Mutations in a minibinder against a Jeotgalibacillus peptidase C39-like domain-containing protein

Target sequence: MKMKRIIQNVAGFSQYDVPLSHRGKNSACGPTAIATILNYHYPHSEPADQWQKKWYVNSKTGWFGLSARKMSRTLNELGFSTKVKKKMFIQSYMHEIEHNRPAAIKFDQWTSFRWFSSEYKYRYHWVTGVGYEVTDDDFFLLALDHGKQKDAIRRISFSVNAQILSLVTFSPEK

Starting binder sequence: SAYEDLAEQGFSAEEIETFKTRYFDRAEDADEDLEALRKIIEETRGDPRLHAAMQRIYRAVRADQAAESGEPPQ

Here is the predicted structure of the unmutated complex.
């Protein structure tokens, strides 16, 4: 079975554009995922860098970065509807994409040393999932990775990275 | 990330996983970096190498926050 789905018109953000120190920019991938997803769902007039800083501050991101649980907690406290998904990742992720809901995906090999591998696409990073591609051999995440090419969509193997992934889903108001 | 910072300071992946389980899992949900780091510094007095690393990180984070909250130039 082969199929590909991608959500149109998700504007990318580069975490390196946030108006913070070098350490702040390097820790901004989680807030940048939030900024990307909320920008897609909710019209606003804020400049891009201030929008990113808003979500860095509102998510309480810091030296520890941003855990999936903390991302969901801080957003839910602000009135958004988010959920952390670890089990049934592919099914949950495809459901979000098919309903035009970008999702935040965390790569975190530090959950256990038994999951360490040099083959992971990212060892610790947040991306915004905007699509998927199914081939005969694998499931691919299509994601904005918040790098310097802010609109570039990366094709990331699920099978290579599966053990270190977490998903945060965002359910906008109807 | 915090974990990559520790790897750069020479901690092994196994050491970092132990530190995550023992100290950092509780701190990852903290709303304030300096408060969380201060608690880890107190808890790591029995591990001189980690304790010193946390103090260095604390000072760096404090300096970053002071610089980010400084008055604009006039």
């Amino acid at each position: 079975m082969k199929m590909k789905r991608i959500i149109q018109n998700v504007a990318g953000f580069s975490q390196y554009d946030v108006p913070l120190s070098h350490r702040g920019k390097n820790s901004a991938c989680g807030p940048t995922a939030i900024a990307t997803i909320l920008n897609y769902h909710y019209p606003h007039s804020e400049p891009a860098d201030q929008w990113q800083k808003k979500w860095y501050v509102n998510s309480k991101t810091g030296w520890f970065g941003l855990s999936a649980r903390k991302m969901s907690r801080t957003l839910n406290e602000l009135g958004f509807s988010t959920k952390v998904k670890k089990k049934m990742f592919i099914q949950s992720y495809m459901h979000e994409i098919e309903h035009n809901r970008p999702a935040a995906i965390k790569f975190d090999q530090w959950t256990s040393f038994r999951w360490f591998s040099s083959e992971y696409k990212y060892r610790y990073h947040w991306v915004t999932g905007v699509g998927y591609e199914v081939t005969d051999d694998d499931f691919f995440l299509l994601a904005l990775d918040h790098g310097k090419q802010k609109d570039a969509i990366r094709r990331i193997s699920f099978s290579v990275n599966a053990q270190i992934l977490s998903l945060v889903t965002f359910s906008p108001e109807k | 990330s915090a974990y990559e910072d520790l790897a750069e300071q020479g901690f092994s992946a196994e050491e970092i996983e132990t530190f995550k389980t023992r100290y950092f899992d509780r701190a990852e949900d903290a709303d304030e970096d300096l408060e969380a780091l201060r608690k880890i510094i107190e808890e790591t007095r029995g591990d001189p190498r980690l304790h010193a690393a946390m103090q260095r990180i604390y000072r760096a984070v404090r300096a970053d926050q002071a610089a980010e909250s400084g008055e604009p130039p006039q």

Every structure and binding outcome described here is predicted, and none has been measured.

1. The starting binder, our first template, receives p.Leu6Val, p.Asp29Tyr and p.Ile57Leu. Leu6 has no steady partner, Asp29 bonds to target Ser67, Arg69 and Arg73, and Ile57 rests against target Trp63. For this variant, the predicted strength of binding shrinks sharply. No reliable complex emerges. Losing the salt bridge to Arg69 is a plausible cause, although the three mutations are not separated.

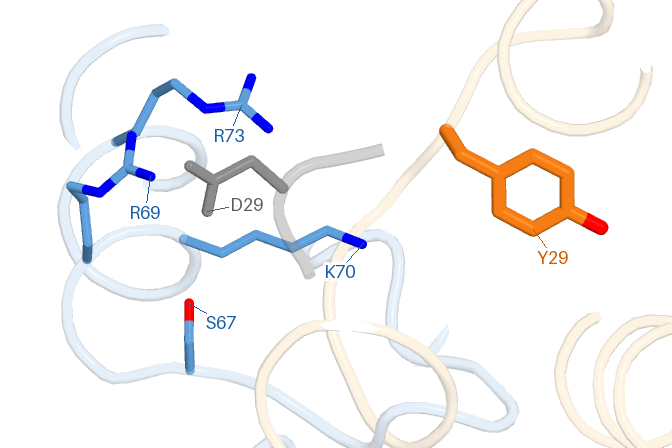
Binder p.Asp29Tyr overlaid on the template's pose, with the old side chain gray, the new one orange, and target Ser67, Arg69, Lys70 and Arg73 blue. Throughout, dashed lines are the polar contacts of just the one model drawn; the text counts only contacts that most of the models share.

2. The mutation p.Asp31Tyr replaces a loop residue that touches target Lys60 and forms a salt bridge with target Arg73. It makes predicted binding weaker. The binder's placement becomes uncertain, perhaps because a neutral ring cannot replace a carboxylate among these basic side chains.

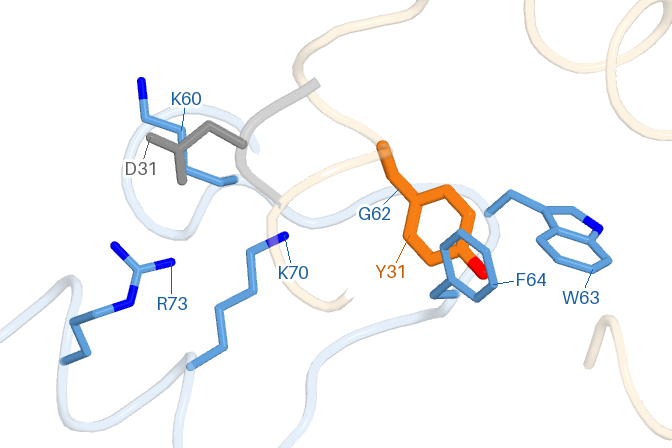
Binder p.Asp31Tyr overlaid on the template's pose, near target Lys60, Lys70 and Arg73.

3. The mutation p.Glu28Pro falls in helix 2, where Glu28 only grazes target Phe64, Ser67 and Lys70. The expected effect on affinity is strongly detrimental. No dependable pose is found. Proline lacks the amide hydrogen that helices use, so it may distort the backbone that presents the binder's Asp29 and Asp31.

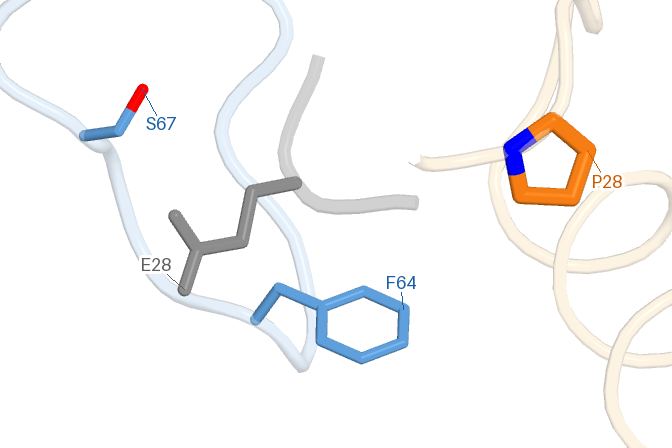
Binder p.Glu28Pro overlaid on the template's pose, near target Phe64 and Ser67.

4. Next, p.Ile57Leu is tested alone, at the helix 4 position that meets target Trp63. Against the template, predicted binding is about equivalent. Leucine keeps that contact. Binder Lys20 gains a salt bridge with target Asp108, while binder Leu37 and Ile40 lose target Trp63 and Phe64, respectively. These shifts may offset each other, and the template stays.

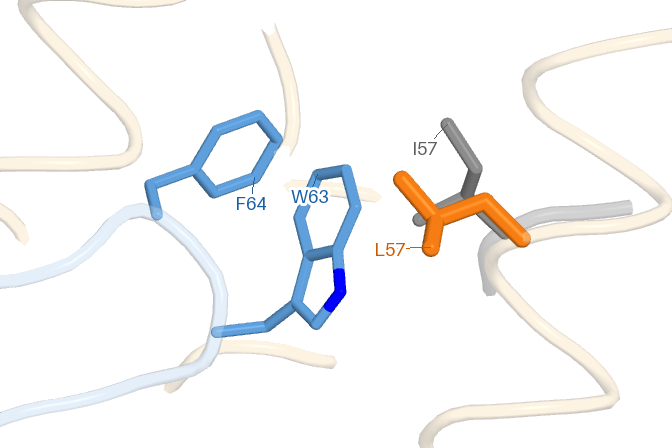
Binder p.Ile57Leu beside target Trp63 and Phe64.

5. This variant combines p.Ala2Met, p.Tyr3Phe and p.Phe24Ile. Ala2 touches target Trp63 and Phe64, Tyr3 touches target Trp110 and Tyr124, and Phe24 lies against target Phe64. The predicted strength of binding grows, and the variant becomes the template. Each new residue keeps the same partners, while binder Asp5 gains a salt bridge with target Arg23 and binder Ala36 reaches target Phe64. The nonpolar side chains may fit this aromatic surface better, but no single mutation can take the credit.

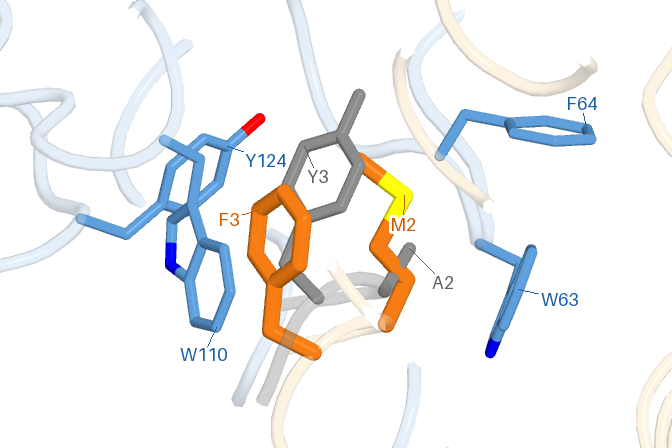
Binder p.Ala2Met and p.Tyr3Phe among target Trp63, Phe64, Trp110 and Tyr124.

6. The mutations p.Glu14Ile, p.Asp29Asn and p.Asp31Glu come together. Glu14 touches target Phe113, Asp29 bonds to target Ser67, Arg69 and Arg73, and Asp31 pairs with target Lys60 and Arg73. The combination makes predicted binding much weaker. The complex cannot be modelled with confidence. Asparagine removes a charge and glutamate holds one farther out, so either could upset the salt bridges, though the change at position 14 may also contribute.

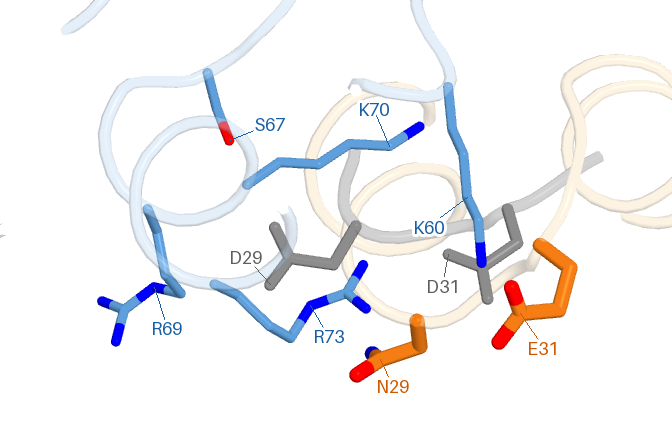
Binder p.Asp29Asn and p.Asp31Glu overlaid on the template's pose, near target Lys60, Ser67, Arg69 and Arg73.

7. Another variant carries p.Glu14Gly, p.Leu37Tyr and p.Val61Leu. Glu14 meets target Phe113, Leu37 in helix 3 meets target Trp63 and Phe64, and Val61 meets target Trp63. The expected effect on affinity is severely detrimental. No trustworthy pose results. Larger residues may crowd the target's rings, and glycine may loosen helix 2, but these possibilities cannot be told apart.

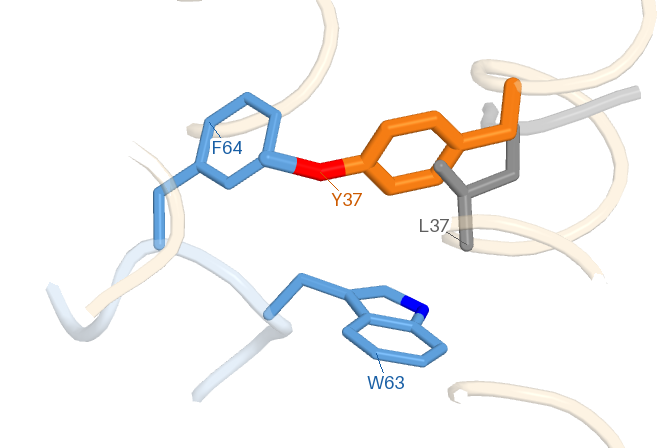
Binder p.Leu37Tyr beside target Trp63 and Phe64.

8. The mutation p.Phe3Leu removes a helix 1 ring that lies against target Trp110 and Tyr124. Compared with the template, predicted binding is weaker. Leucine retains only Trp110, and binder Asp5 loses target Arg23 and Trp63, although binder Glu28 gains a hydrogen bond to target Tyr124. The broader ring probably helps to seat helix 1.

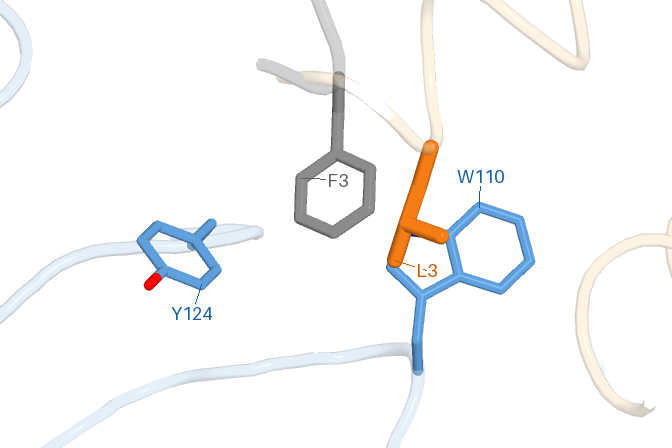
Binder p.Phe3Leu beside target Trp110 and Tyr124.

9. In p.Asp64Asn, the residue replaced sits in helix 4, touching target Ser21 and forming a salt bridge with target Arg23. For this variant, the predicted strength of binding falls steeply. The binder has no well-defined placement. Asparagine is nearly the same size as aspartate, so it likely gives up the charge pairing with nothing to compensate.

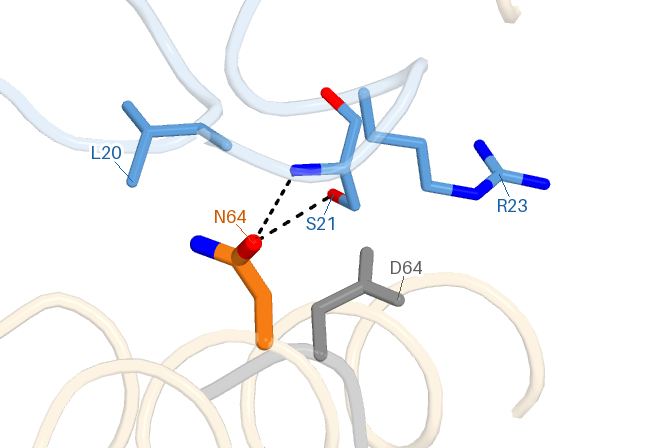
Binder p.Asp64Asn near target Leu20, Ser21 and Arg23.

10. The mutation p.Ile57Leu returns on the current template, where Ile57 still touches target Trp63. It makes predicted binding weaker. Leucine now has no steady partner, binder Asp5 loses its bonds to target Arg23 and Trp63, and binder Glu14 leaves target Phe113. Comparison with variant 4 suggests that even a conservative exchange depends on the surrounding sequence.

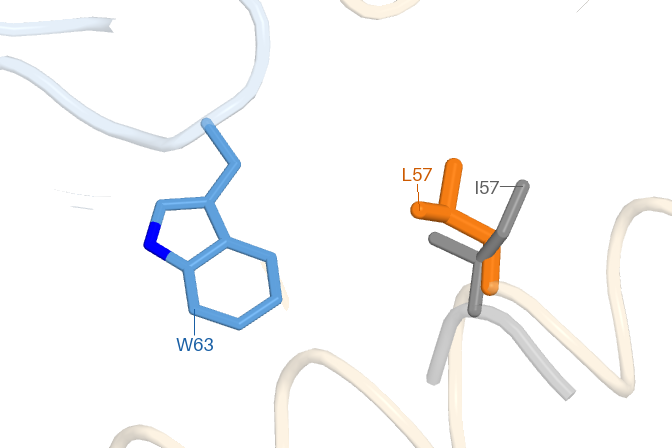
Binder p.Ile57Leu near target Trp63.

11. The mutation p.Asp64Lys reverses the charge of the residue that meets target Ser21 and Arg23. The expected effect on affinity is strongly detrimental. No credible complex is obtained. Lysine forfeits the salt bridge and probably adds repulsion from the arginine.

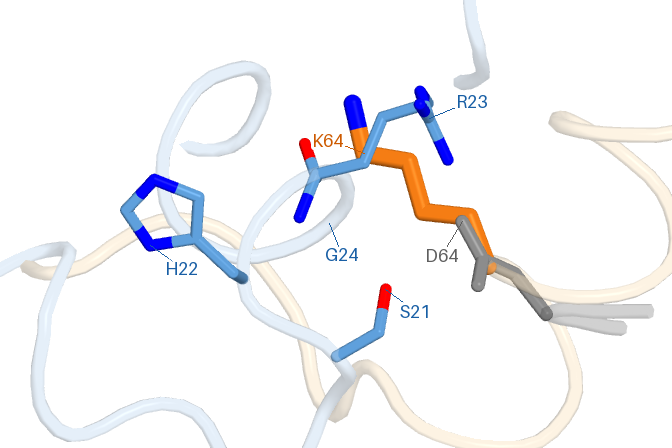
Binder p.Asp64Lys overlaid on the template's pose, near target Ser21, His22, Arg23 and Gly24.

12. Here p.Glu17Val and p.Glu28Ala accompany p.Ile57Leu. Glu17 touches target Phe113 and hydrogen-bonds to its backbone, Glu28 touches target Ser67, and Ile57 touches target Trp63. Against the template, predicted binding is roughly equivalent. Val17 nestles among target Trp110, Ser112, Phe113 and Phe116, Ala28 meets target Phe64 and bonds through its backbone to target Lys70, and Leu57 reaches target Trp63 and Phe64. However, binder Met2 loses target Trp63, and binder Asp5 loses its bonds to target Arg23 and Trp63. Gains and losses seem to cancel, and the template is kept. The tolerance of alanine here fits a backbone explanation for variant 3.

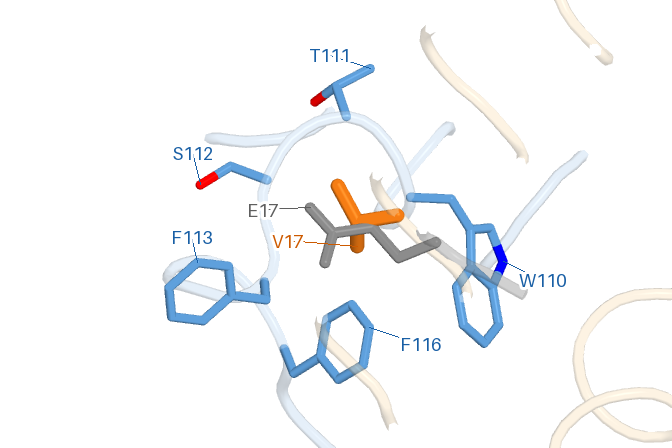
Binder p.Glu17Val among target Trp110, Ser112, Phe113 and Phe116.

13. The mutation p.Lys20Met alters a helix 2 residue that rests on target Trp110. The predicted strength of binding grows, and this variant becomes the template. Methionine keeps the contact, offering the ring a similarly flexible chain without a charge, which may be easier to bury. Binder Met2 gains target Tyr124, binder Glu4 gains target His22, and binder Phe19 gains target Trp63. Meanwhile, binder Ala13, Glu14 and Ile16 lose their aromatic partners, so a shift in seating may also matter.

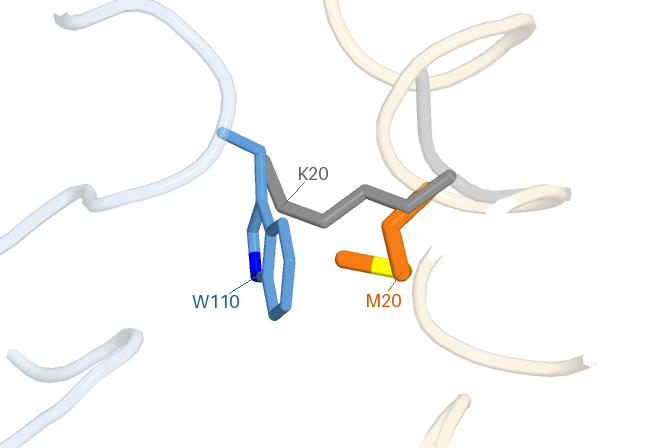
Binder p.Lys20Met beside target Trp110, with the old binder overlaid on the new pose.

14. The mutation p.Asp64Tyr replaces the aspartate that hydrogen-bonds to target Ser21 and pairs with target Arg23. It makes predicted binding stronger, and the variant is carried forward. Tyrosine lies against target Arg23, Gly24 and Trp63 and hydrogen-bonds to target Tyr56. Binder Asp5 gains hydrogen bonds to target His22 and Asn26 as binder Glu4 loses them. A negative charge at position 64 thus appears dispensable when a ring supplies enough new contact, which asparagine and lysine presumably cannot.

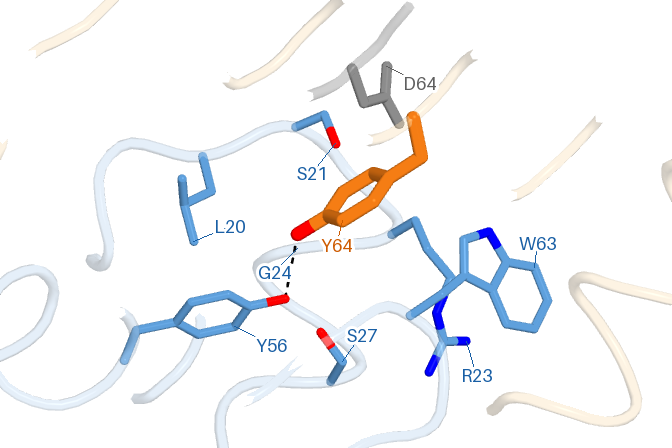
Binder p.Asp64Tyr among target Ser21, Arg23, Gly24, Tyr56 and Trp63.

15. This variant combines p.Leu6Met, p.Met20Phe and p.Glu71Asp. Leu6 touches target Trp63, Met20 touches target Trp110, and Glu71 lies in a loop with no steady partner. The expected effect on affinity is severely detrimental. The mutated positions keep their contacts, but binder Ile24 loses target Tyr124 and binder Asp33 loses target Gly62. A rigid ring at position 20 might displace helix 2, though the contacts neither single out a mutation nor explain so large a drop.

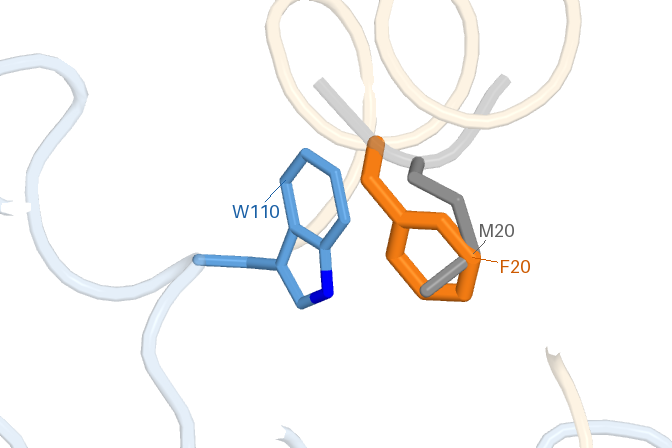
Binder p.Met20Phe beside target Trp110.

16. The mutation p.Leu37Phe enlarges a helix 3 residue that meets target Phe64. Compared with the template, predicted binding is far weaker. The contact survives and a few others appear, but binder Asp31 loses its salt bridge to target Arg73, binder Asp33 loses target Gly62, and binder Glu28 loses target Leu66. The extra bulk probably nudges the binder's acidic segment out of place, as tyrosine may have done in variant 7.

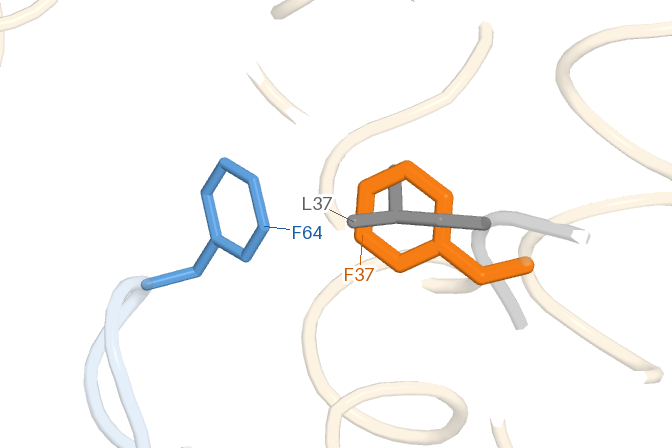
Binder p.Leu37Phe beside target Phe64.

The best design overall is variant 14, carrying p.Ala2Met, p.Tyr3Phe, p.Lys20Met, p.Phe24Ile and p.Asp64Tyr. It has a confidently modelled interface and is predicted to bind far better than the starting binder.

Final binder sequence: SMFEDLAEQGFSAEEIETFMTRYIDRAEDADEDLEALRKIIEETRGDPRLHAAMQRIYRAVRAYQAAESGEPPQ

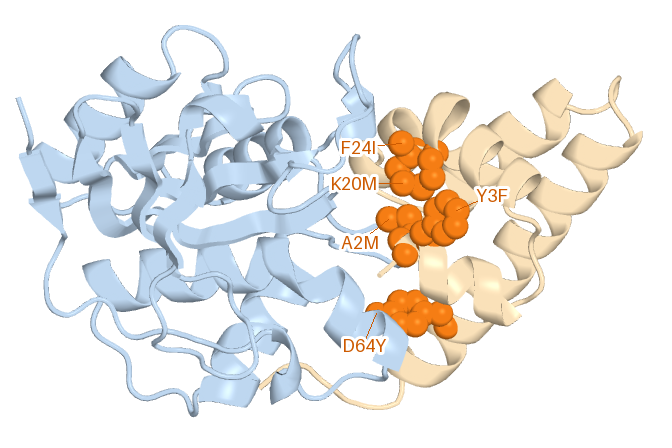
The final complex, with the target pale blue, the binder pale orange and the side chains that differ from the start as orange spheres.

The predictions favor a binder that surrounds target Trp63 and Phe64 with nonpolar side chains: Met2, Leu6, Phe19, Ile24, Leu37, Ile57 and Val61. They favor methionine over lysine at binder position 20, against target Trp110. They also prefer phenylalanine to leucine at position 3, although that ring has no steady target contact in the final model.

Around this center, the predictions favor keeping the binder's aspartates: Asp5 toward target His22, Arg23 and Asn26, Asp29 toward target Ser67 and Arg69, and Asp31 toward target Lys60 and Arg73. At binder position 64, they favor a tyrosine that lies against target Arg23 and Trp63 and bonds to target Tyr56.

They disfavor proline at binder position 28, tyrosine at 31, an aromatic ring at 37, and asparagine or lysine at 64, and leucine at 57 offers no predicted gain. Replacing Asp29 or placing phenylalanine at 20 also looks risky, though those mutations appear only in combinations.